A phenylalanine on a helix of dihydroneopterin aldolase, from Sphingomonadales, offers a binder an aromatic surface beside a glutamate and near a largely nonpolar stretch of loop. The binder here is an 85-residue minibinder.

Target sequence: MVPDRLKVRQSRILLDSLDVMTDIGFHEFEVGNPQRLLVTVEIWLEDVAPPADDDHGSAWNYDFLRSEVVRIAQERRYNLQETLVHAIFDRVAASRGVKALRVRSVKPDIYPDAAGVGVEIASYSGRSPE

Starting design: GKKKKISDKELKKILIKILKKFDGKNGEKIAAEMLKSRIVRNVIVMIVKKKESDDSDSSSDSSEEEEAALKFLKFWANYWRKKLQ

Predicted structure:
Amino acid sequence: MVPDRLKVRQSRILLDSLDVMTDIGFHEFEVGNPQRLLVTVEIWLEDVAPPADDDHGSAWNYDFLRSEVVRIAQERRYNLQETLVHAIFDRVAASRGVKALRVRSVKPDIYPDAAGVGVEIASYSGRSPE
Amino acid sequence: GKKKKISDKELKKILIKILKKFDGKNGEKIAAEMLKSRIVRNVIVMIVKKKESDDSDSSSDSSEEEEAALKFLKFWANYWRKKLQ
């Protein structure tokens, strides 16, 4: 038996740095010129139990997550990363089974001396939800 | 009207000319590294497009946009100059 201190207490879906071409930014050289945007979504699940019998039908649908992020990022132009990140957050928050949510976007190509510049929002305070 | 595509060789020549305005060495190597960036390519295209459409009276916002674009390219050039030594 697994001792209580080692029992799984959190389960998380991670879409890590999805590369999406996005028409985003308020500088004139950005308008109408899509750039790479790296989108990360972390979803803490209400149900921490593993899917039964290795059955994909009982697992949280990360294909849906990916396609909704792409759709939202590409359905219109955005001036601000904040607007896009909040749109993704609201869409994912409407899904079932979401205990907590974090969404980040990063422009990796705008500054050569930084890995990127971006915005991150979360439904919780601190380093992780409780 | 559709946007004219500028070849990689032409983009490099244009960027090297711009880089000569900056105090830097290794202009060809710097240009090669900078042109790996889609944003840099888009900035150069924007500068070329503005000069072509700017045969008439330029507004002050057109001048500010070009100045911002050149400042952006200078920032990129300075980075690669240091990195390439």

Every structure and outcome below is predicted, and none comes from a binding measurement.

The binder's third helix starts out against target Met21, Glu28, Phe29, Asn33, Gln35, Asp109 and Ile110. Its fourth helix meets Glu28, Phe29 and the loop from Ile110 to Asp113. Each design is compared with the working design, the best so far. Mutated residues always belong to the binder.

## Design 1

Carrying Glu65 to Tyr, Phe72 to Gln and Trp76 to Met, the binder is predicted to underperform the starting design. Glu65 originally sits near the like charge of target Glu28, Phe72 touches Phe29 and Ile110, and Trp76 hydrogen-bonds to the Ile110 backbone. The variant has no reliable pose, so losing those rings is only a possible cause.

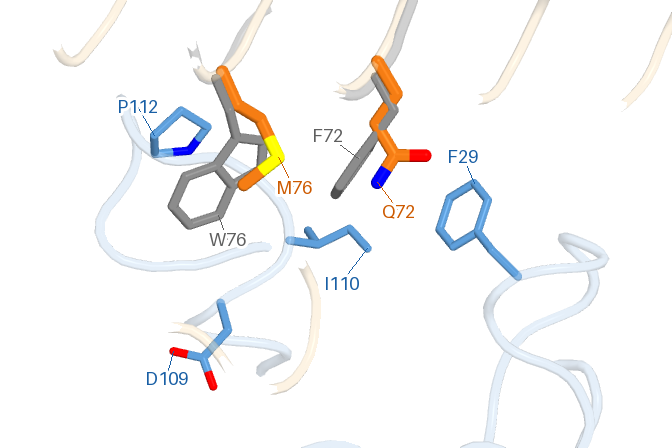
Trp76 to Met and Phe72 to Gln, laid onto the earlier pose, with old side chains gray, new ones orange and target Phe29, Asp109, Ile110 and Pro112 blue. Dashes in these pictures mark polar contacts in a single prediction; the discussion ignores those that don't recur across predictions.

## Design 2

Introducing Arg38 to Tyr, Ile39 to Asp and Tyr79 to Lys lowers predicted binding. The original residues contact target Met21, the Phe29–Ile110 patch and Pro112–Asp113, respectively. The new placement is uncertain, though Asp39 would bring a charge to a mostly nonpolar spot beside target Asp109.

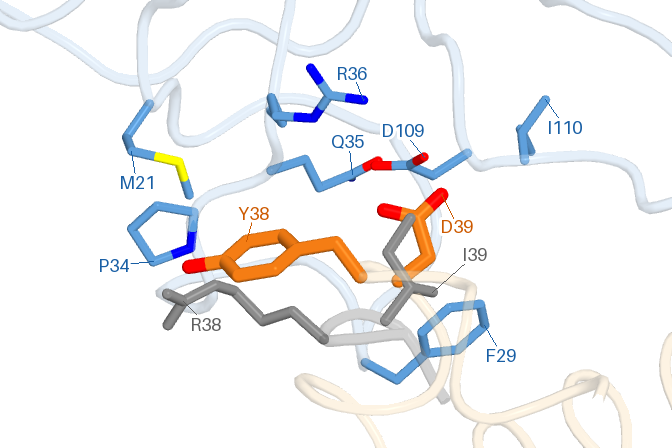
Ile39 to Asp and Arg38 to Tyr with target Met21, Phe29, Asp109 and Ile110.

## Design 3

Arg38 to Met, Ile39 to Ala and Tyr79 to Met loosen the modelled hold, again without a dependable pose. Alanine probably covers less of target Phe29 and Ile110 than isoleucine does, but the three effects cannot be separated. The starting design remains the working design.

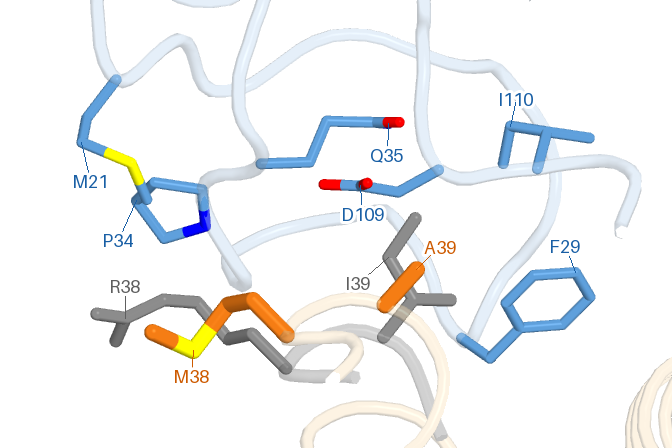
Ile39 to Ala and Arg38 to Met with target Met21, Phe29 and Ile110.

## Design 4

Bearing Met46 to Tyr, the binder is expected to bind far more strongly. This third-helix position keeps its contact with target Glu28 and Phe29 and adds a hydrogen bond to Glu28, suggesting that a ring with a hydroxyl suits both neighbours. Binder Glu65 also bonds to the Glu28 backbone, and Ala69 meets Phe29 as Ile39 leaves it. Tyr46 is carried forward.

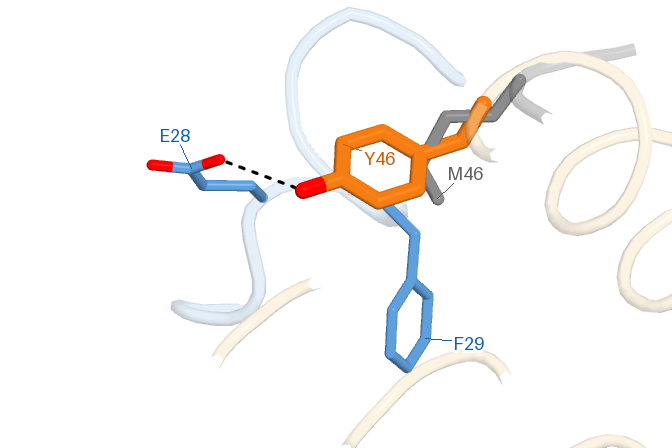
Met46 to Tyr with target Glu28 and Phe29.

## Design 5

With Asn42 to Leu and Trp76 to Leu, the binder falls far below the working design in predicted binding. No trustworthy pose emerges. Asn42 normally rests on target Asn33, while Trp76 makes a hydrogen bond to the Ile110 backbone that a leucine side chain cannot, which may contribute.

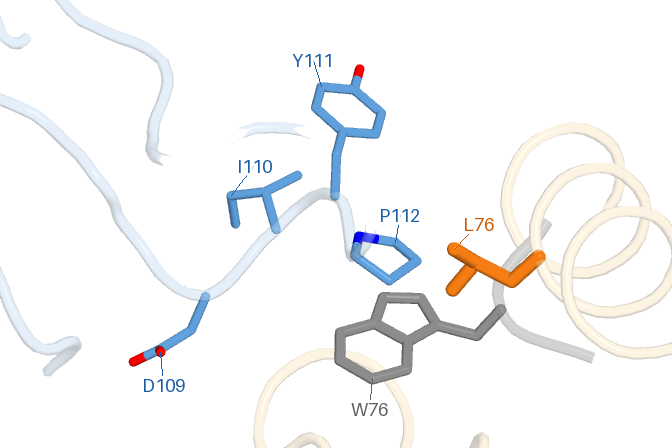
Trp76 to Leu with target Asp109 through Pro112.

## Design 6

Introducing Phe75 to Val leaves predicted binding about the same. Valine keeps target Pro112 but gives up Tyr111 and Asp113, so a large ring seems dispensable at this fourth-helix position. The working design keeps Phe75.

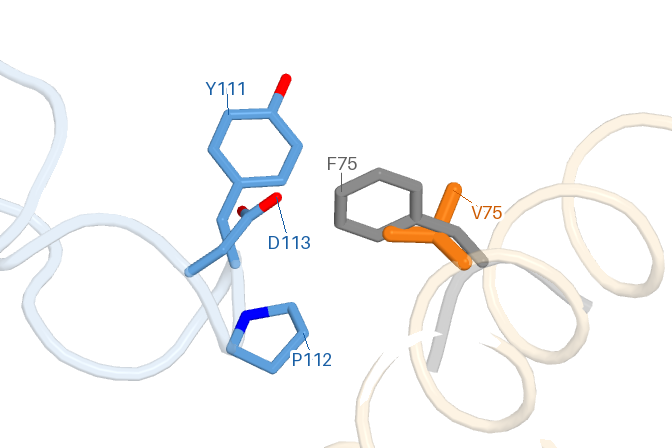
Phe75 to Val with target Tyr111, Pro112 and Asp113.

## Design 7

Phe72 to Met leaves the computed hold much as it was. Methionine lies against target Phe29 and Ile110 just as phenylalanine does, suggesting that nonpolar bulk matters more here than aromaticity. The mutation is not adopted.

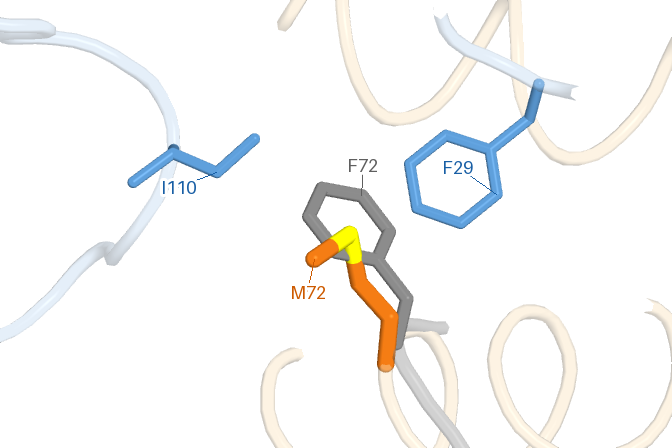
Phe72 to Met with target Phe29 and Ile110.

## Design 8

Bearing Tyr46 to Glu, the binder is predicted to bind far less strongly, and its placement becomes uncertain. Glutamate removes the ring from target Phe29 and probably sets a repelling charge beside Glu28, in place of a hydrogen-bond donor.

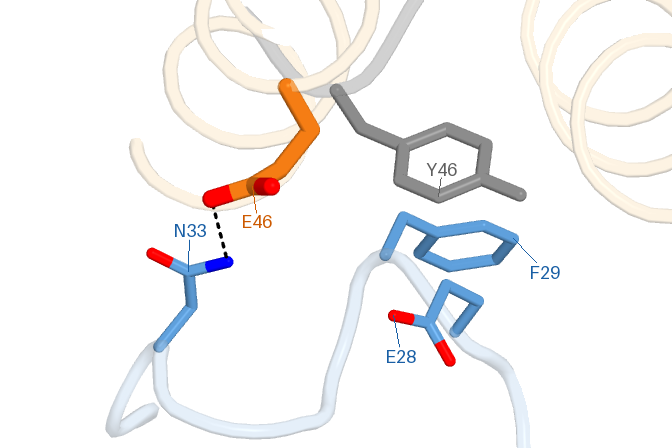
Tyr46 to Glu with target Glu28, Phe29 and Asn33.

## Design 9

Carrying Ile39 to Phe and Phe75 to Ile, the binder outperforms the working design in predicted binding. Phe39 trades target Gln35 and Asp109 for Phe29 while keeping Ile110, and Ile75 retains Tyr111 and Pro112 but not Asp113. Binder Phe72 shifts from Ile110 to Tyr111, and Trp76 lies closer against Ile110. Better nonpolar packing may explain the gain, though neither mutation is tested alone. Both are kept.

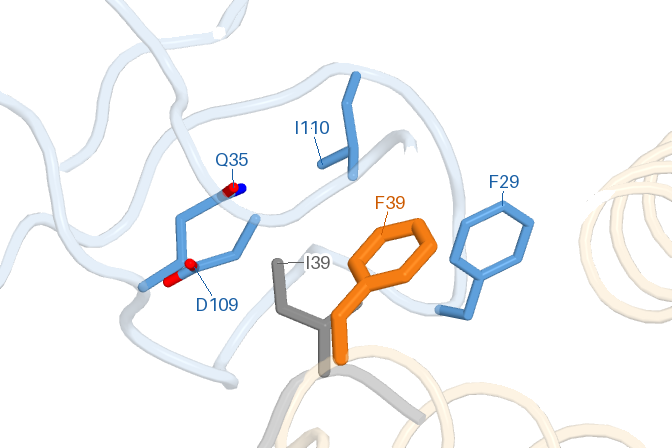
Ile39 to Phe with target Phe29, Gln35, Asp109 and Ile110.

## Design 10

Introducing Asn42 to Ile, Ala68 to Ile and Trp76 to Tyr lowers expected binding. Ile42 still meets target Asn33, and Ile68 settles against His27 and Phe29, which alanine only grazes. Tyr76 bonds to the Asp109 and Ile110 backbones but loses Tyr111. These contacts do not clearly explain the decline, and the mutations are dropped.

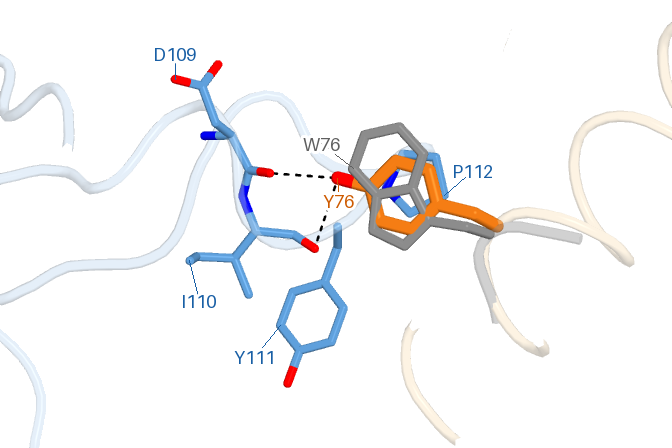
Trp76 to Tyr with target Asp109 through Pro112.

## Design 11

Tyr79 to Trp leaves the modelled hold essentially unchanged. Either ring rests on target Pro112 and Asp113, and the larger one finds no new partner. Tyr79 stays.

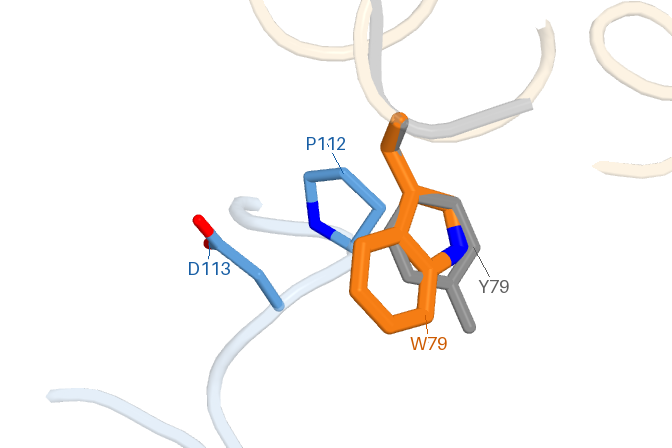
Tyr79 to Trp with target Pro112 and Asp113.

## Design 12

Bearing Phe39 to Leu and Tyr46 to Phe, the binder is predicted to bind much more weakly. Leu39 keeps target Ile110 but loses Phe29, and Phe46 stays in contact without the hydrogen bond to Glu28. Binder Glu65 loses its bonds to His27 and the Glu28 backbone and ends up near Glu28's charge. Either mutation, or both, could be responsible.

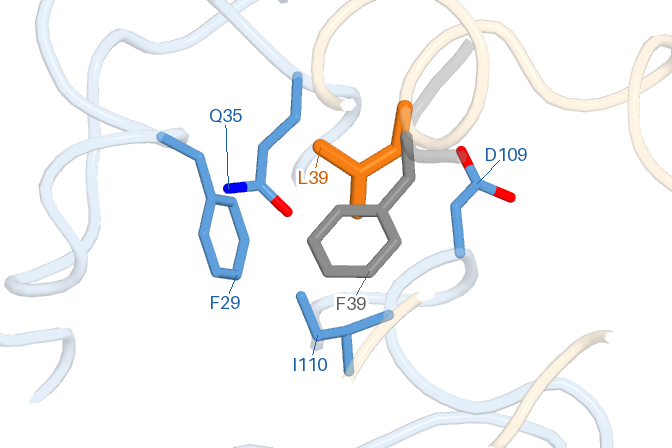
Phe39 to Leu with target Phe29, Gln35, Asp109 and Ile110.

## Design 13

With Arg38 to Ile and Phe72 to Tyr, the binder roughly matches the working design in computed binding. Position 38 exchanges a hydrogen bond to the target Pro34 backbone for contact with Gln35. Tyr72 adds Ile110 to Phe29 and Tyr111, and binder Ser37 bonds to the Asp109 backbone. Gains and losses may cancel, and neither mutation is kept.

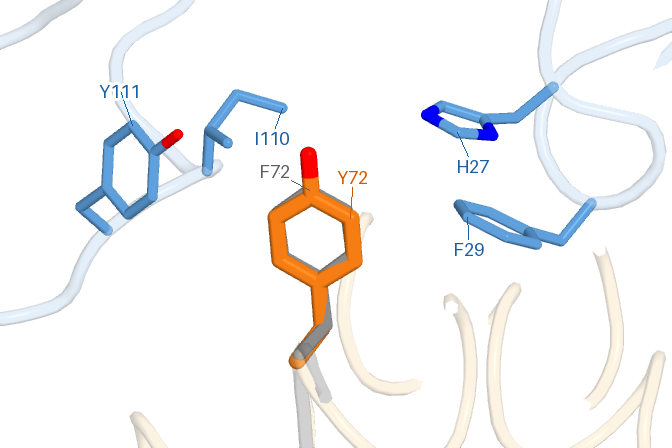
Phe72 to Tyr with target His27, Phe29, Ile110 and Tyr111.

## Design 14

Introducing Phe39 to Trp, Lys50 to Glu and Ala68 to Lys reduces predicted binding. Trp39 extends to target Gln35 and Asp109, while Lys68, like alanine, only brushes His27 and Phe29. Glu50 replaces a positive charge near target Glu28 with a negative one, and binder Glu65 leaves His27 and also nears Glu28. Repulsion is a plausible cause, though not isolated.

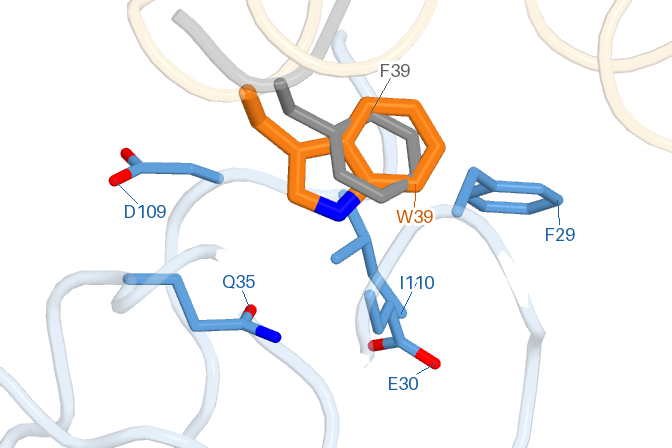
Phe39 to Trp with target Phe29, Glu30, Gln35, Asp109 and Ile110.

## Design 15

Ser37 to Asn, Val43 to Leu and Asp61 to Lys tighten the modelled hold. Asn37, in a binder loop, hydrogen-bonds to the backbone of target Asp109, which serine scarcely reaches. Leu43 stays on Phe29, and Lys61 brings a positive charge to the fringe of Glu28, where aspartate makes no lasting contact. Binder Ala68 gains Phe29 and Phe72 regains Ile110, while Arg38 releases Pro34. Any of the three mutations may help, and all enter the working design.

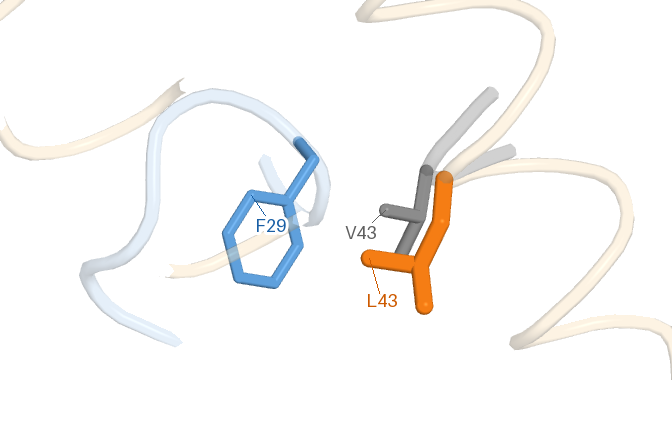
Val43 to Leu with target Phe29.

## Design 16

Bearing Phe72 to Lys, the binder is expected to bind less strongly. Lysine keeps target Phe29 but loses Ile110 and Tyr111, and binder Ala68 also leaves Phe29. A charged tip seems ill suited to a patch that accommodates Phe, Met and Tyr.

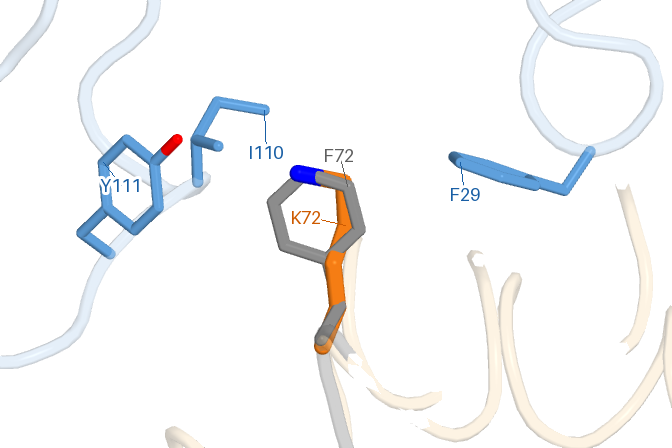
Phe72 to Lys with target Phe29, Ile110 and Tyr111.

## Design 17

Carrying Tyr46 to Ile, the binder trails the working design by a wide margin in predicted binding. Isoleucine still touches target Glu28 and Phe29 but lacks both the ring and the hydrogen bond. A new salt bridge from binder Lys50 to Glu28 apparently cannot compensate.

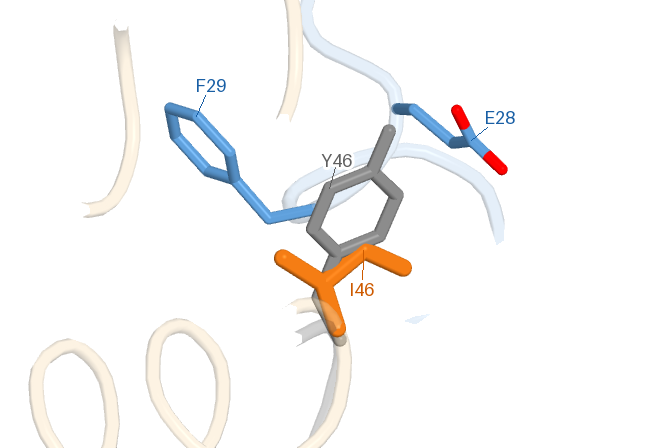
Tyr46 to Ile with target Glu28 and Phe29.

## What the predictions favor

Design 15 is the overall best, with a confidently modelled interface and far better predicted binding than the start. It carries Asn37, Phe39, Leu43, Tyr46, Lys61 and Ile75.

Final design: GKKKKISDKELKKILIKILKKFDGKNGEKIAAEMLKNRFVRNLIVYIVKKKESDDSDSSSKSSEEEEAALKFLKIWANYWRKKLQ

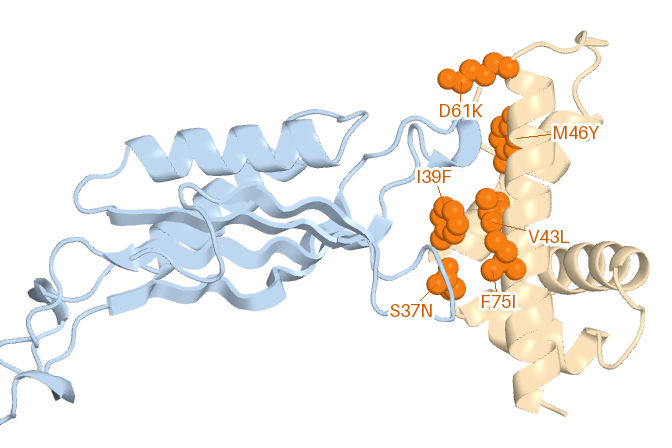
The final complex, target pale blue and binder pale orange, with side chains that differ from the start as orange spheres.

The predictions favor surrounding target Phe29 with nonpolar side chains: Phe39, Leu43, Ala68, Ala69 and a bulky uncharged residue at 72. The clearest preference is Tyr46, which covers Phe29 and hydrogen-bonds to Glu28. Binder Glu65 supports it by bonding to His27 and the Glu28 backbone.

Along the target's Asp109–Asp113 loop, the favored design combines backbone hydrogen bonds from Asn37 and Trp76 with packing around Pro112. Position 75 tolerates smaller nonpolar residues, and 79 accepts Tyr or Trp.

The predictions argue against replacing Tyr46, placing lysine at 72 and adding acids near target Glu28. Replacing Trp76 or shrinking residue 39 also looks risky, although those changes appear only alongside other mutations.